The target was an Ig-like domain-containing protein from Eubacteriales.

Target sequence: MTITLASGKKQVISVTVQKTTVRTTKITGLKSSVTVARNKKLTLKPVISPITSQEKVTYSSSNKKIATVSSSGVITGKKKGTAYITVKSGKIRKKVKVVVMS

Starting binder sequence: SNMIEEINVVIKLSKDGSRATITLVVVDSEGTQYREIESLPASELRSKGMAVLREMLRKAADRMREEGDPNVEEQADEIEERFRRAIEQLQ

Predicted structure:
Amino acid sequence: MTITLASGKKQVISVTVQKTTVRTTKITGLKSSVTVARNKKLTLKPVISPITSQEKVTYSSSNKKIATVSSSGVITGKKKGTAYITVKSGKIRKKVKVVVMS
Amino acid sequence: SNMIEEINVVIKLSKDGSRATITLVVVDSEGTQYREIESLPASELRSKGMAVLREMLRKAADRMREEGDPNVEEQADEIEERFRRAIEQLQ
């Protein structure tokens, strides 16, 4: 649910102890393809479900000579071409096609 | 404008009790998640857990600043107090 922030809605702060490991069941918030110019950056913003998942989000590039990706999901365009960024959390994986333009 | 909607900290001990994993998730009004996950020996959770959490908050705040989000460290006092209480429950 999107909430209008101008209404003064209070933020939720939660600190909990979990007895079992909560694993990722879904990754959303990613386009199937993105475009980035050479030497420009684009930050991937995956949405991990459930929010309490303890499975790290990791990123890999199919071709680092074309596009690199940081541990925080920041893609850098290197060379004109196409690469795929895999976004992984536990057993869930999503691929994002990256088209680098010169 | 972007606002922080949710701050979630989860502490979990490993099955054998030797390690603790701290997960921090901050969610903004656009649904963007800022996630930090750190692990440390469970025996060090009481002595070092707060420092680990503060560094996780700093890292999240740095990324949030790049996106034009508010500084999550402004909520540090309440987050830290709740974290302390949660560690006490693990005894």
């Amino acid at each position: 649910m999107t909430i209008t922030l101008a209404s003064g809605k209070k933020q939720v702060i939660s600190v909990t102890v979990q007895k079992t490991t909560v694993r990722t069941t879904k990754i959303t918030g990613l386009k199937s393809s993105v475009t980035v110019a050479r030497n420009k950056k684009l930050t991937l913003k995956p949405v991990i479900s459930p929010i309490t998942s303890q499975e790290k989000v990791t990123y890999s590039s199919s071709n680092k000579k074309i596009a690199t990706v940081s541990s925080s999901g920041v893609i850098t365009g290197k060379k004109k071409g196409t690469a795929y960024i895999t976004v992984k959390s536990g057993k869930i994986r999503k691929k994002v096609k990256v088209v680098v333009m010169s | 404008s972007n606002m922080i909607e949710e701050i979630n900290v989860v502490i979990k001990l490993s099955k054998d009790g030797s390690r603790a994993t701290i997960t921090l998730v901050v969610v903004d009004s656009e649904g963007t998640q800022y996630r930090e996950i750190e692990s440390l020996p469970a025996s060090e959770l009481r002595s070092k857990g707060m420092a680990v959490l503060r560094e996780m908050l700093r890292k999240a705040a740095d990324r949030m600043r790049e996106e034009g989000d508010p500084n999550v460290e402004e909520q540090a006092d309440e987050i830290e107090e709740r974290f302390r209480r949660a560690i006490e429950q693990l005894q």

All structures and outcomes here were computed predictions, and none was tested by experiment.

## Design 1: R35L, I79L

Binder Arg35, in strand 3, lay against target Ile48 and hydrogen-bonded to the target backbone at Ile51 and Ser53. Binder Ile79, in helix 2, grazed target Ile13 and Val15. Changing both to leucine was predicted to be severely damaging, so the starting sequence remained the baseline. No reliable binding pose emerged, possibly because leucine cannot supply arginine's side-chain hydrogen bonds.

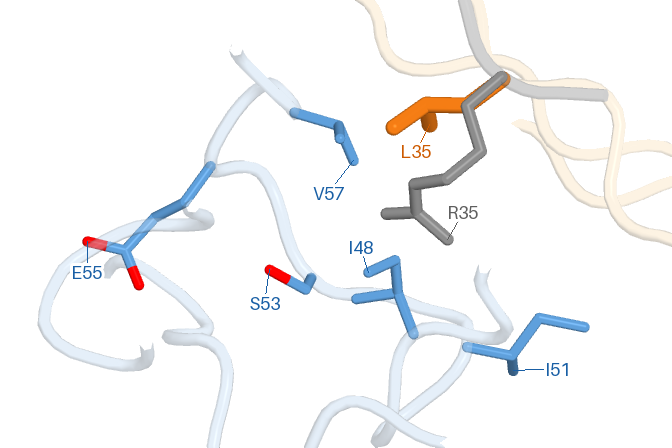
R35L near target Ile48, Ile51 and Ser53, with the old side chain gray, the new one orange and target residues blue. Dashes in these pictures mark polar contacts in a single prediction; the discussion ignores those that don't recur across predictions.

## Design 2: I7Y, V10E

In binder strand 1, Ile7 paired through its backbone with target Val12 and Ser14 and touched target Ile13, while binder Val10 met target Gln18 and Thr52. The substitutions were predicted to be highly damaging. These contacts survived, and Glu10 added a hydrogen bond to target Gln18, so the contacts did not explain the decline.

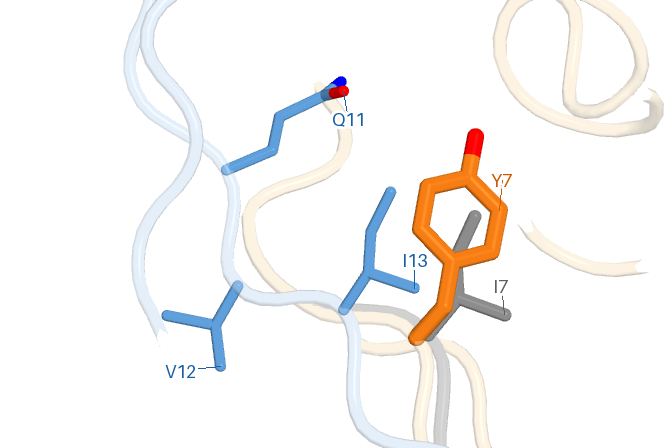
I7Y beside target Gln11, Val12 and Ile13.

## Design 3: T32Y, R82E

Binder Thr32, in strand 3, touched target Lys45. From helix 2, binder Arg82 rested on target Ile13 and Val15 and hydrogen-bonded to the former's backbone. This pair was predicted to be damaging. Tyr32 kept its partner, but Glu82 touched only target Met1 and Val15. Glutamate's inability to donate a side-chain hydrogen bond may have contributed.

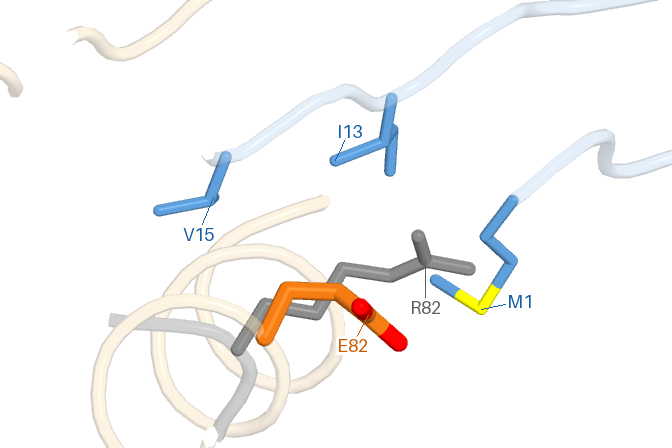
R82E with target Met1, Ile13 and Val15.

## Design 4: E5V, N8V

In binder strand 1, Glu5 touched target Leu5 and paired with the backbone of target Val12, while binder Asn8 brushed target Ser14, Ile51 and Thr52. Two valines were predicted to be advantageous, and both entered the baseline. Val5 kept the backbone bond but lost target Leu5, and Val8 remained peripheral. Valine favors β-structure and may have steadied the pairing strand.

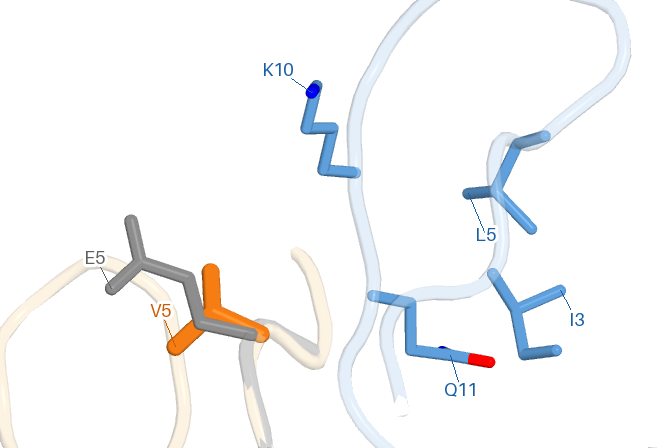
E5V among target Ile3, Leu5, Lys10 and Gln11.

## Design 5: I4N, I79L

Binder Ile4, in a loop, contacted target Gln11, and binder Ile79 lightly touched target Ile13 and Val15. Against the new baseline, the substitutions were predicted to be strongly damaging. Asn4 met target Lys10 and Leu79 engaged target Ile13, but binder Phe83 lost target Val15. Both designs containing I79L fared badly, casting suspicion on it without isolating its effect.

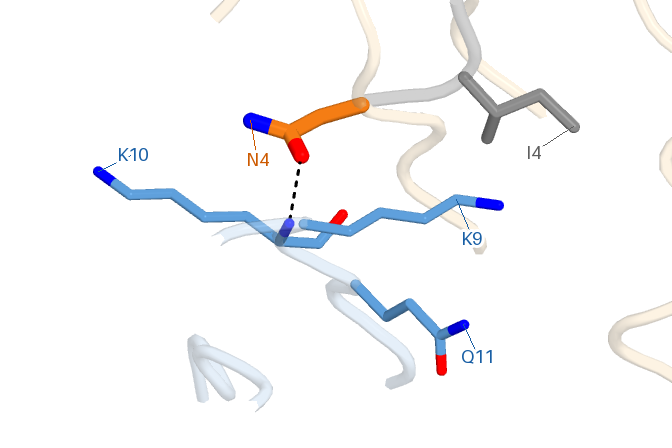
I4N near target Lys9, Lys10 and Gln11, with the old binder overlaid on the new pose.

## Design 6: M3G, I7V, E67W

The binder's loop residue Met3 touched target Lys9, its Ile7 touched target Ile13, and its Glu67, in helix 1, formed a salt bridge with target Lys45. The predicted effect was severely damaging. Gly3 had no stable contact, Val7 retained only backbone pairing, and Trp67 lay against target Thr43 and Lys45. Lost packing and lost charge pairing were both plausible causes.

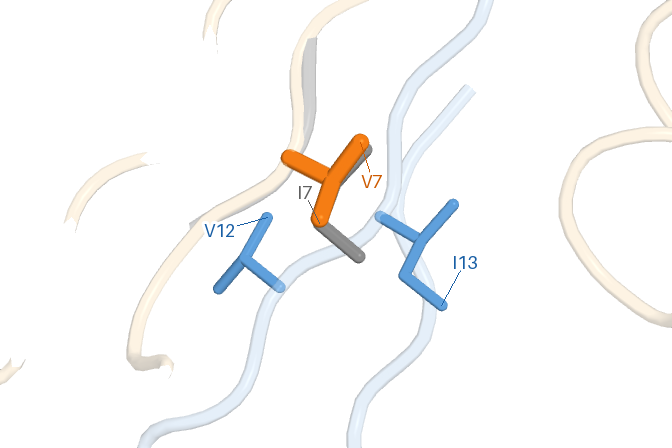
I7V beside target Val12 and Ile13.

## Design 7: V9F, F83Y

Binder Val9, in strand 1, and Phe83, in helix 2, both contacted target Val15. Enlarging them was predicted to be highly damaging. Phe9 kept that contact and its backbone bonds to target Ser14 and Thr16, but Tyr83 disengaged. Binder Ile7 and Ile11 also lost their packing against target Ile13 and Val17, suggesting that the bulk disturbed neighboring side chains.

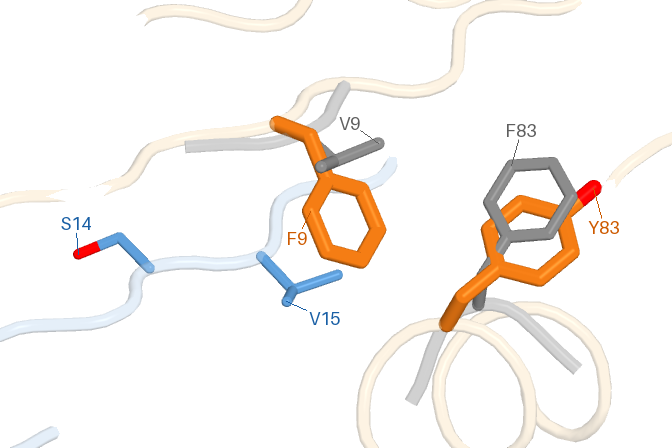
V9F and F83Y with target Ser14 and Val15.

## Design 8: I4L, K12S

Binder Ile4 touched target Gln11, while binder Lys12, in strand 1, reached target Lys19, Thr20, Thr21 and Gln54. Together the substitutions were predicted to be damaging. Leu4 only skimmed target Leu5 and Gln11, and Ser12 hydrogen-bonded to target Gln18 and Gln54. Those bonds perhaps failed to offset the contacts surrendered at both positions.

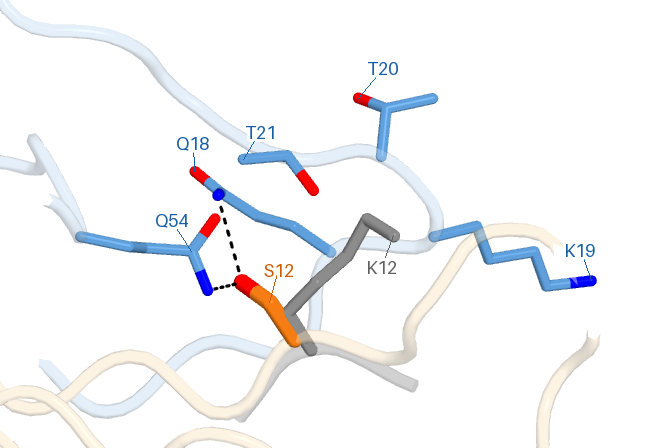
K12S with target Gln18 through Thr21 and Gln54.

## Design 9: V9M, I37L, E78Q

On the binder, Val9 touched target Val15, Ile37 in strand 3 touched target Gln54, Glu55 and Lys56, and Glu78 in helix 2 touched target Ile13. The combination was predicted to be damaging. Met9 and Gln78 kept their partners, while Leu37 lost target Glu55. Binder Arg82 and Phe83 left target Val15 as binder Ala86 met it, hinting that the longer methionine displaced helix 2.

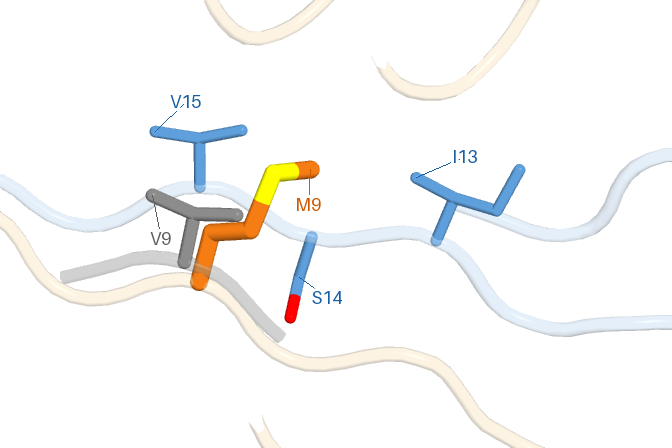
V9M near target Ile13, Ser14 and Val15.

## Design 10: R35P, E78D

Binder Arg35 bonded to the target backbone at Ile51 and Ser53, and binder Glu78 rested on target Ile13. Replacing them was predicted to be severely damaging, and the complex could not be modelled with confidence. Proline disrupts strands, but the similar result with leucine pointed toward the loss of arginine itself, although neither substitution was tested alone.

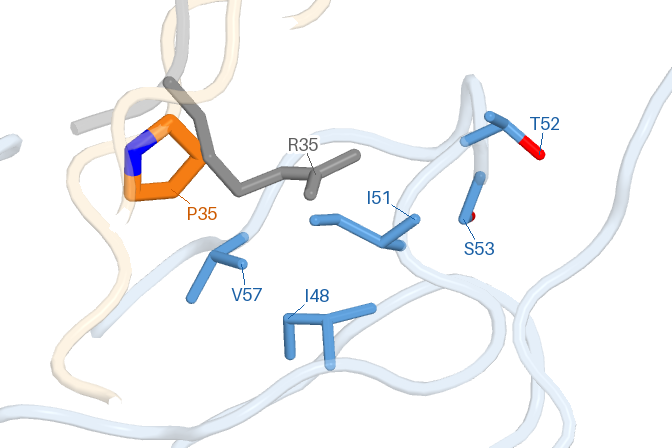
R35P near target Ile48, Ile51, Thr52 and Ser53.

## Design 11: V25W, I37Y

Binder Val25, in strand 2, touched target Ile51, and binder Ile37 lay along target Gln54 through Lys56. Aromatic replacements were predicted to be strongly damaging. Trp25 spread across target Ile51 through Ser53, and Tyr37 lost target Glu55. Trp25 bonded to the target Ile51 backbone while binder Arg35 lost its bond there, and binder Gln33 lost packing against target Ile48. The rings may have crowded out better interactions.

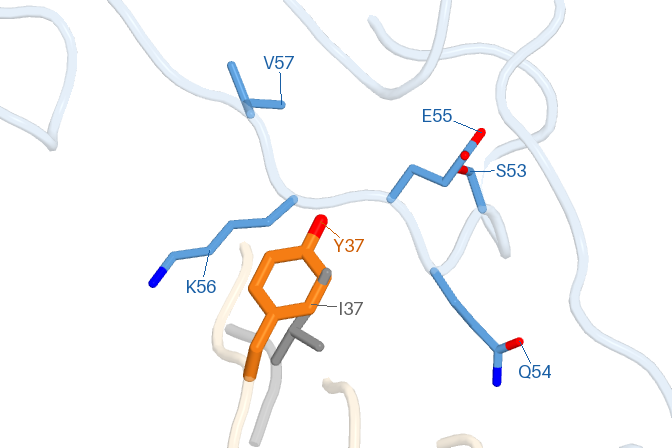
I37Y alongside target Ser53 through Val57.

## Design 12: V5H, V10K, Q75L

The binder's Val5 paired with target Val12, its Val10 touched target Gln18 and Thr52, and its Gln75, in helix 2, touched target Gln11. A damaging effect was predicted. His5 kept the pairing, Lys10 added a hydrogen bond to target Thr16, and Leu75 nearly lost its contact. Removing two strand-favoring valines may have outweighed the new bond.

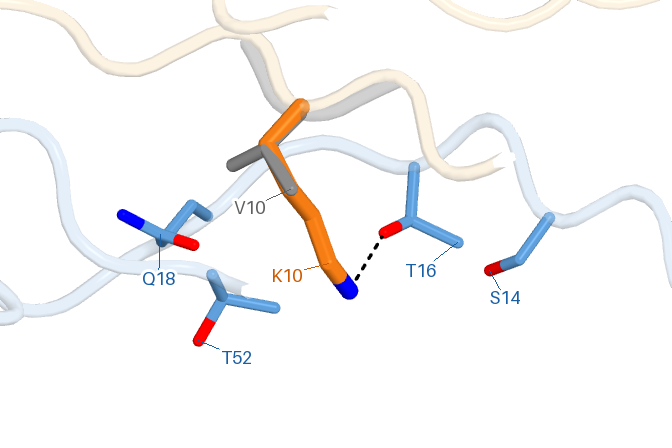
V10K with target Ser14, Thr16, Gln18 and Thr52.

## Design 13: V27F, E67W

Binder Val27, in strand 2, grazed target Ile51, and binder Glu67 paired with the positive charge of target Lys45. These substitutions were predicted to be highly damaging. Phe27 only brushed target Val47, and Trp67 found no lasting partner. Both designs containing E67W sacrificed the salt bridge, a plausible shared cause.

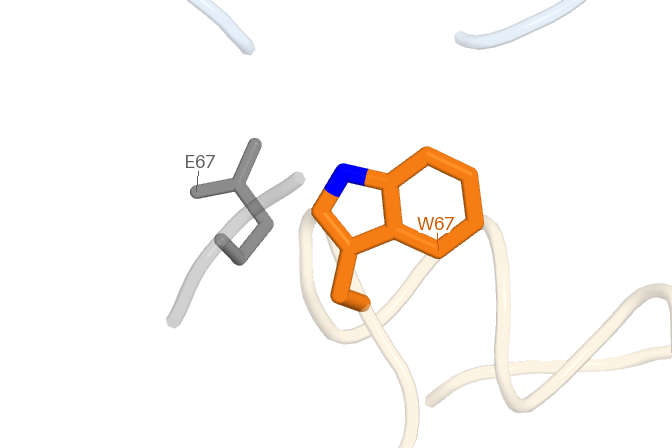
E67W with the old binder overlaid on the new pose and no target residue near enough to draw.

## Design 14: K12Y, Q33V

Binder Lys12 contacted target Lys19 through Thr21 and Gln54. Binder Gln33, in strand 3, touched target Val47 and Ile48 and hydrogen-bonded to the latter's backbone. The pair was predicted to be severely damaging. No dependable pose remained to inspect, but valine could not have made glutamine's side-chain bond, and tyrosine may have fitted poorly.

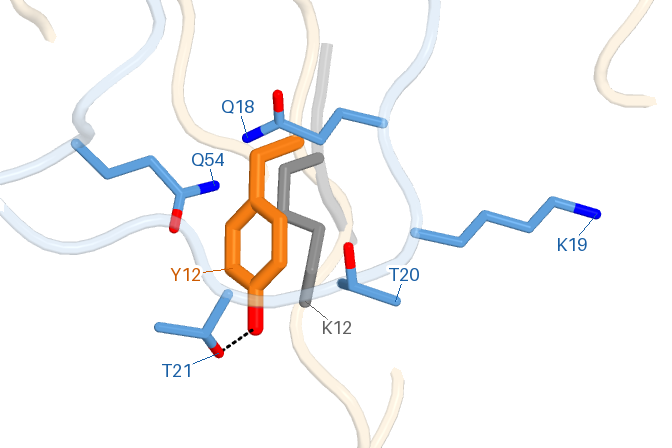
K12Y near target Gln18 through Thr21 and Gln54.

## Design 15: K12N, I37V, L90I

Binder Lys12 lay against target Lys19 through Thr21 and Gln54, binder Ile37 against target Gln54 through Lys56, and binder Leu90, in helix 2, against target Val17. Predicted to be advantageous together, all three substitutions joined the baseline. Asn12 hydrogen-bonded to the target Thr20 backbone, Val37 retained target Gln54 and Lys56, and Ile90 kept its partner. Binder Leu13 gained a backbone bond with target Gln18, and this longer strand pairing probably helped. Binder Phe83 lost target Val15, so that contact appeared dispensable.

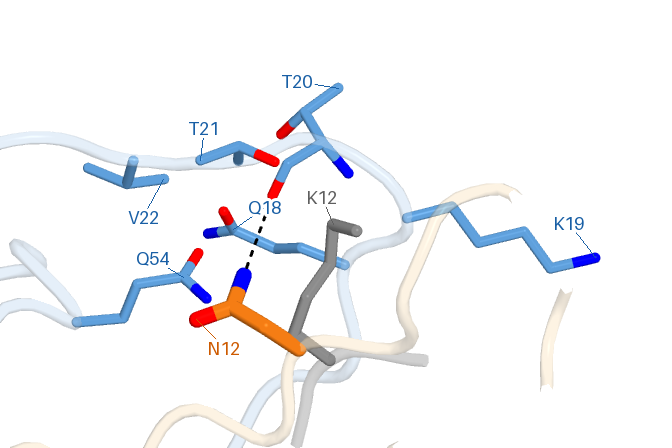
K12N with target Gln18 through Val22 and Gln54.

## Design 16: T23V, M56R

Binder Thr23, in strand 2, skimmed target Ser53 and Gln54, while binder Met56, in helix 1, had no consistent target contact. The substitutions were predicted to be advantageous and were kept. Val23 settled against target Gln54, which may have improved the fit. Arg56 made no stable contact either, leaving any contribution from it unexplained.

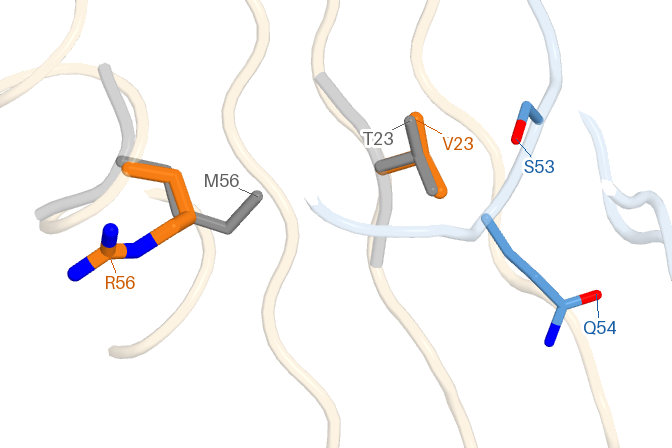
T23V and M56R, with target Ser53 and Gln54.

## What the predictions favored

Design 16 was the best overall, with a far better predicted interface than the start. It carried E5V, N8V, K12N, T23V, I37V, M56R and L90I.

Final binder sequence: SNMIVEIVVVINLSKDGSRATIVLVVVDSEGTQYREVESLPASELRSKGMAVLRERLRKAADRMREEGDPNVEEQADEIEERFRRAIEQIQ

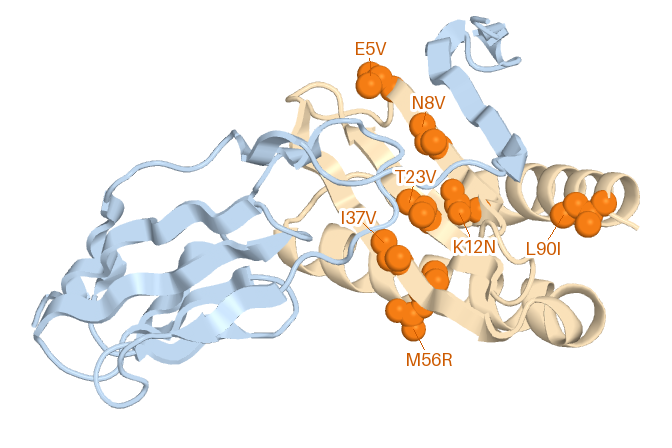
The final complex, with the target pale blue, the binder pale orange and substituted side chains as orange spheres.

The predictions favored a binder strand, spanning positions 5 to 13, paired with the target backbone from Val12 to Gln18. Valine or isoleucine suited binder positions 5 and 7 to 11, with Ile7, Val9 and Ile11 covering the target's hydrophobic Ile13, Val15 and Val17. Binder Glu78, Ile79, Arg82 and Ile90 covered the same row from helix 2.

Elsewhere, they favored polar side chains that reached the target backbone: binder Asn12, Gln33, Arg35 and Arg82 to target Thr20, Ile48, Ile51/Ser53 and Ile13, respectively. They also favored an acidic residue at binder position 67, facing target Lys45, and compact valines at 23, 25 and 37 along the target's Ile51 to Lys56 loop.

The predictions argued against removing those hydrogen-bond donors or the salt bridge, and against aromatic bulk at binder positions 7, 9, 12, 25, 27, 37 and 67. Because every design combined substitutions, each of these single-position preferences remained an inference.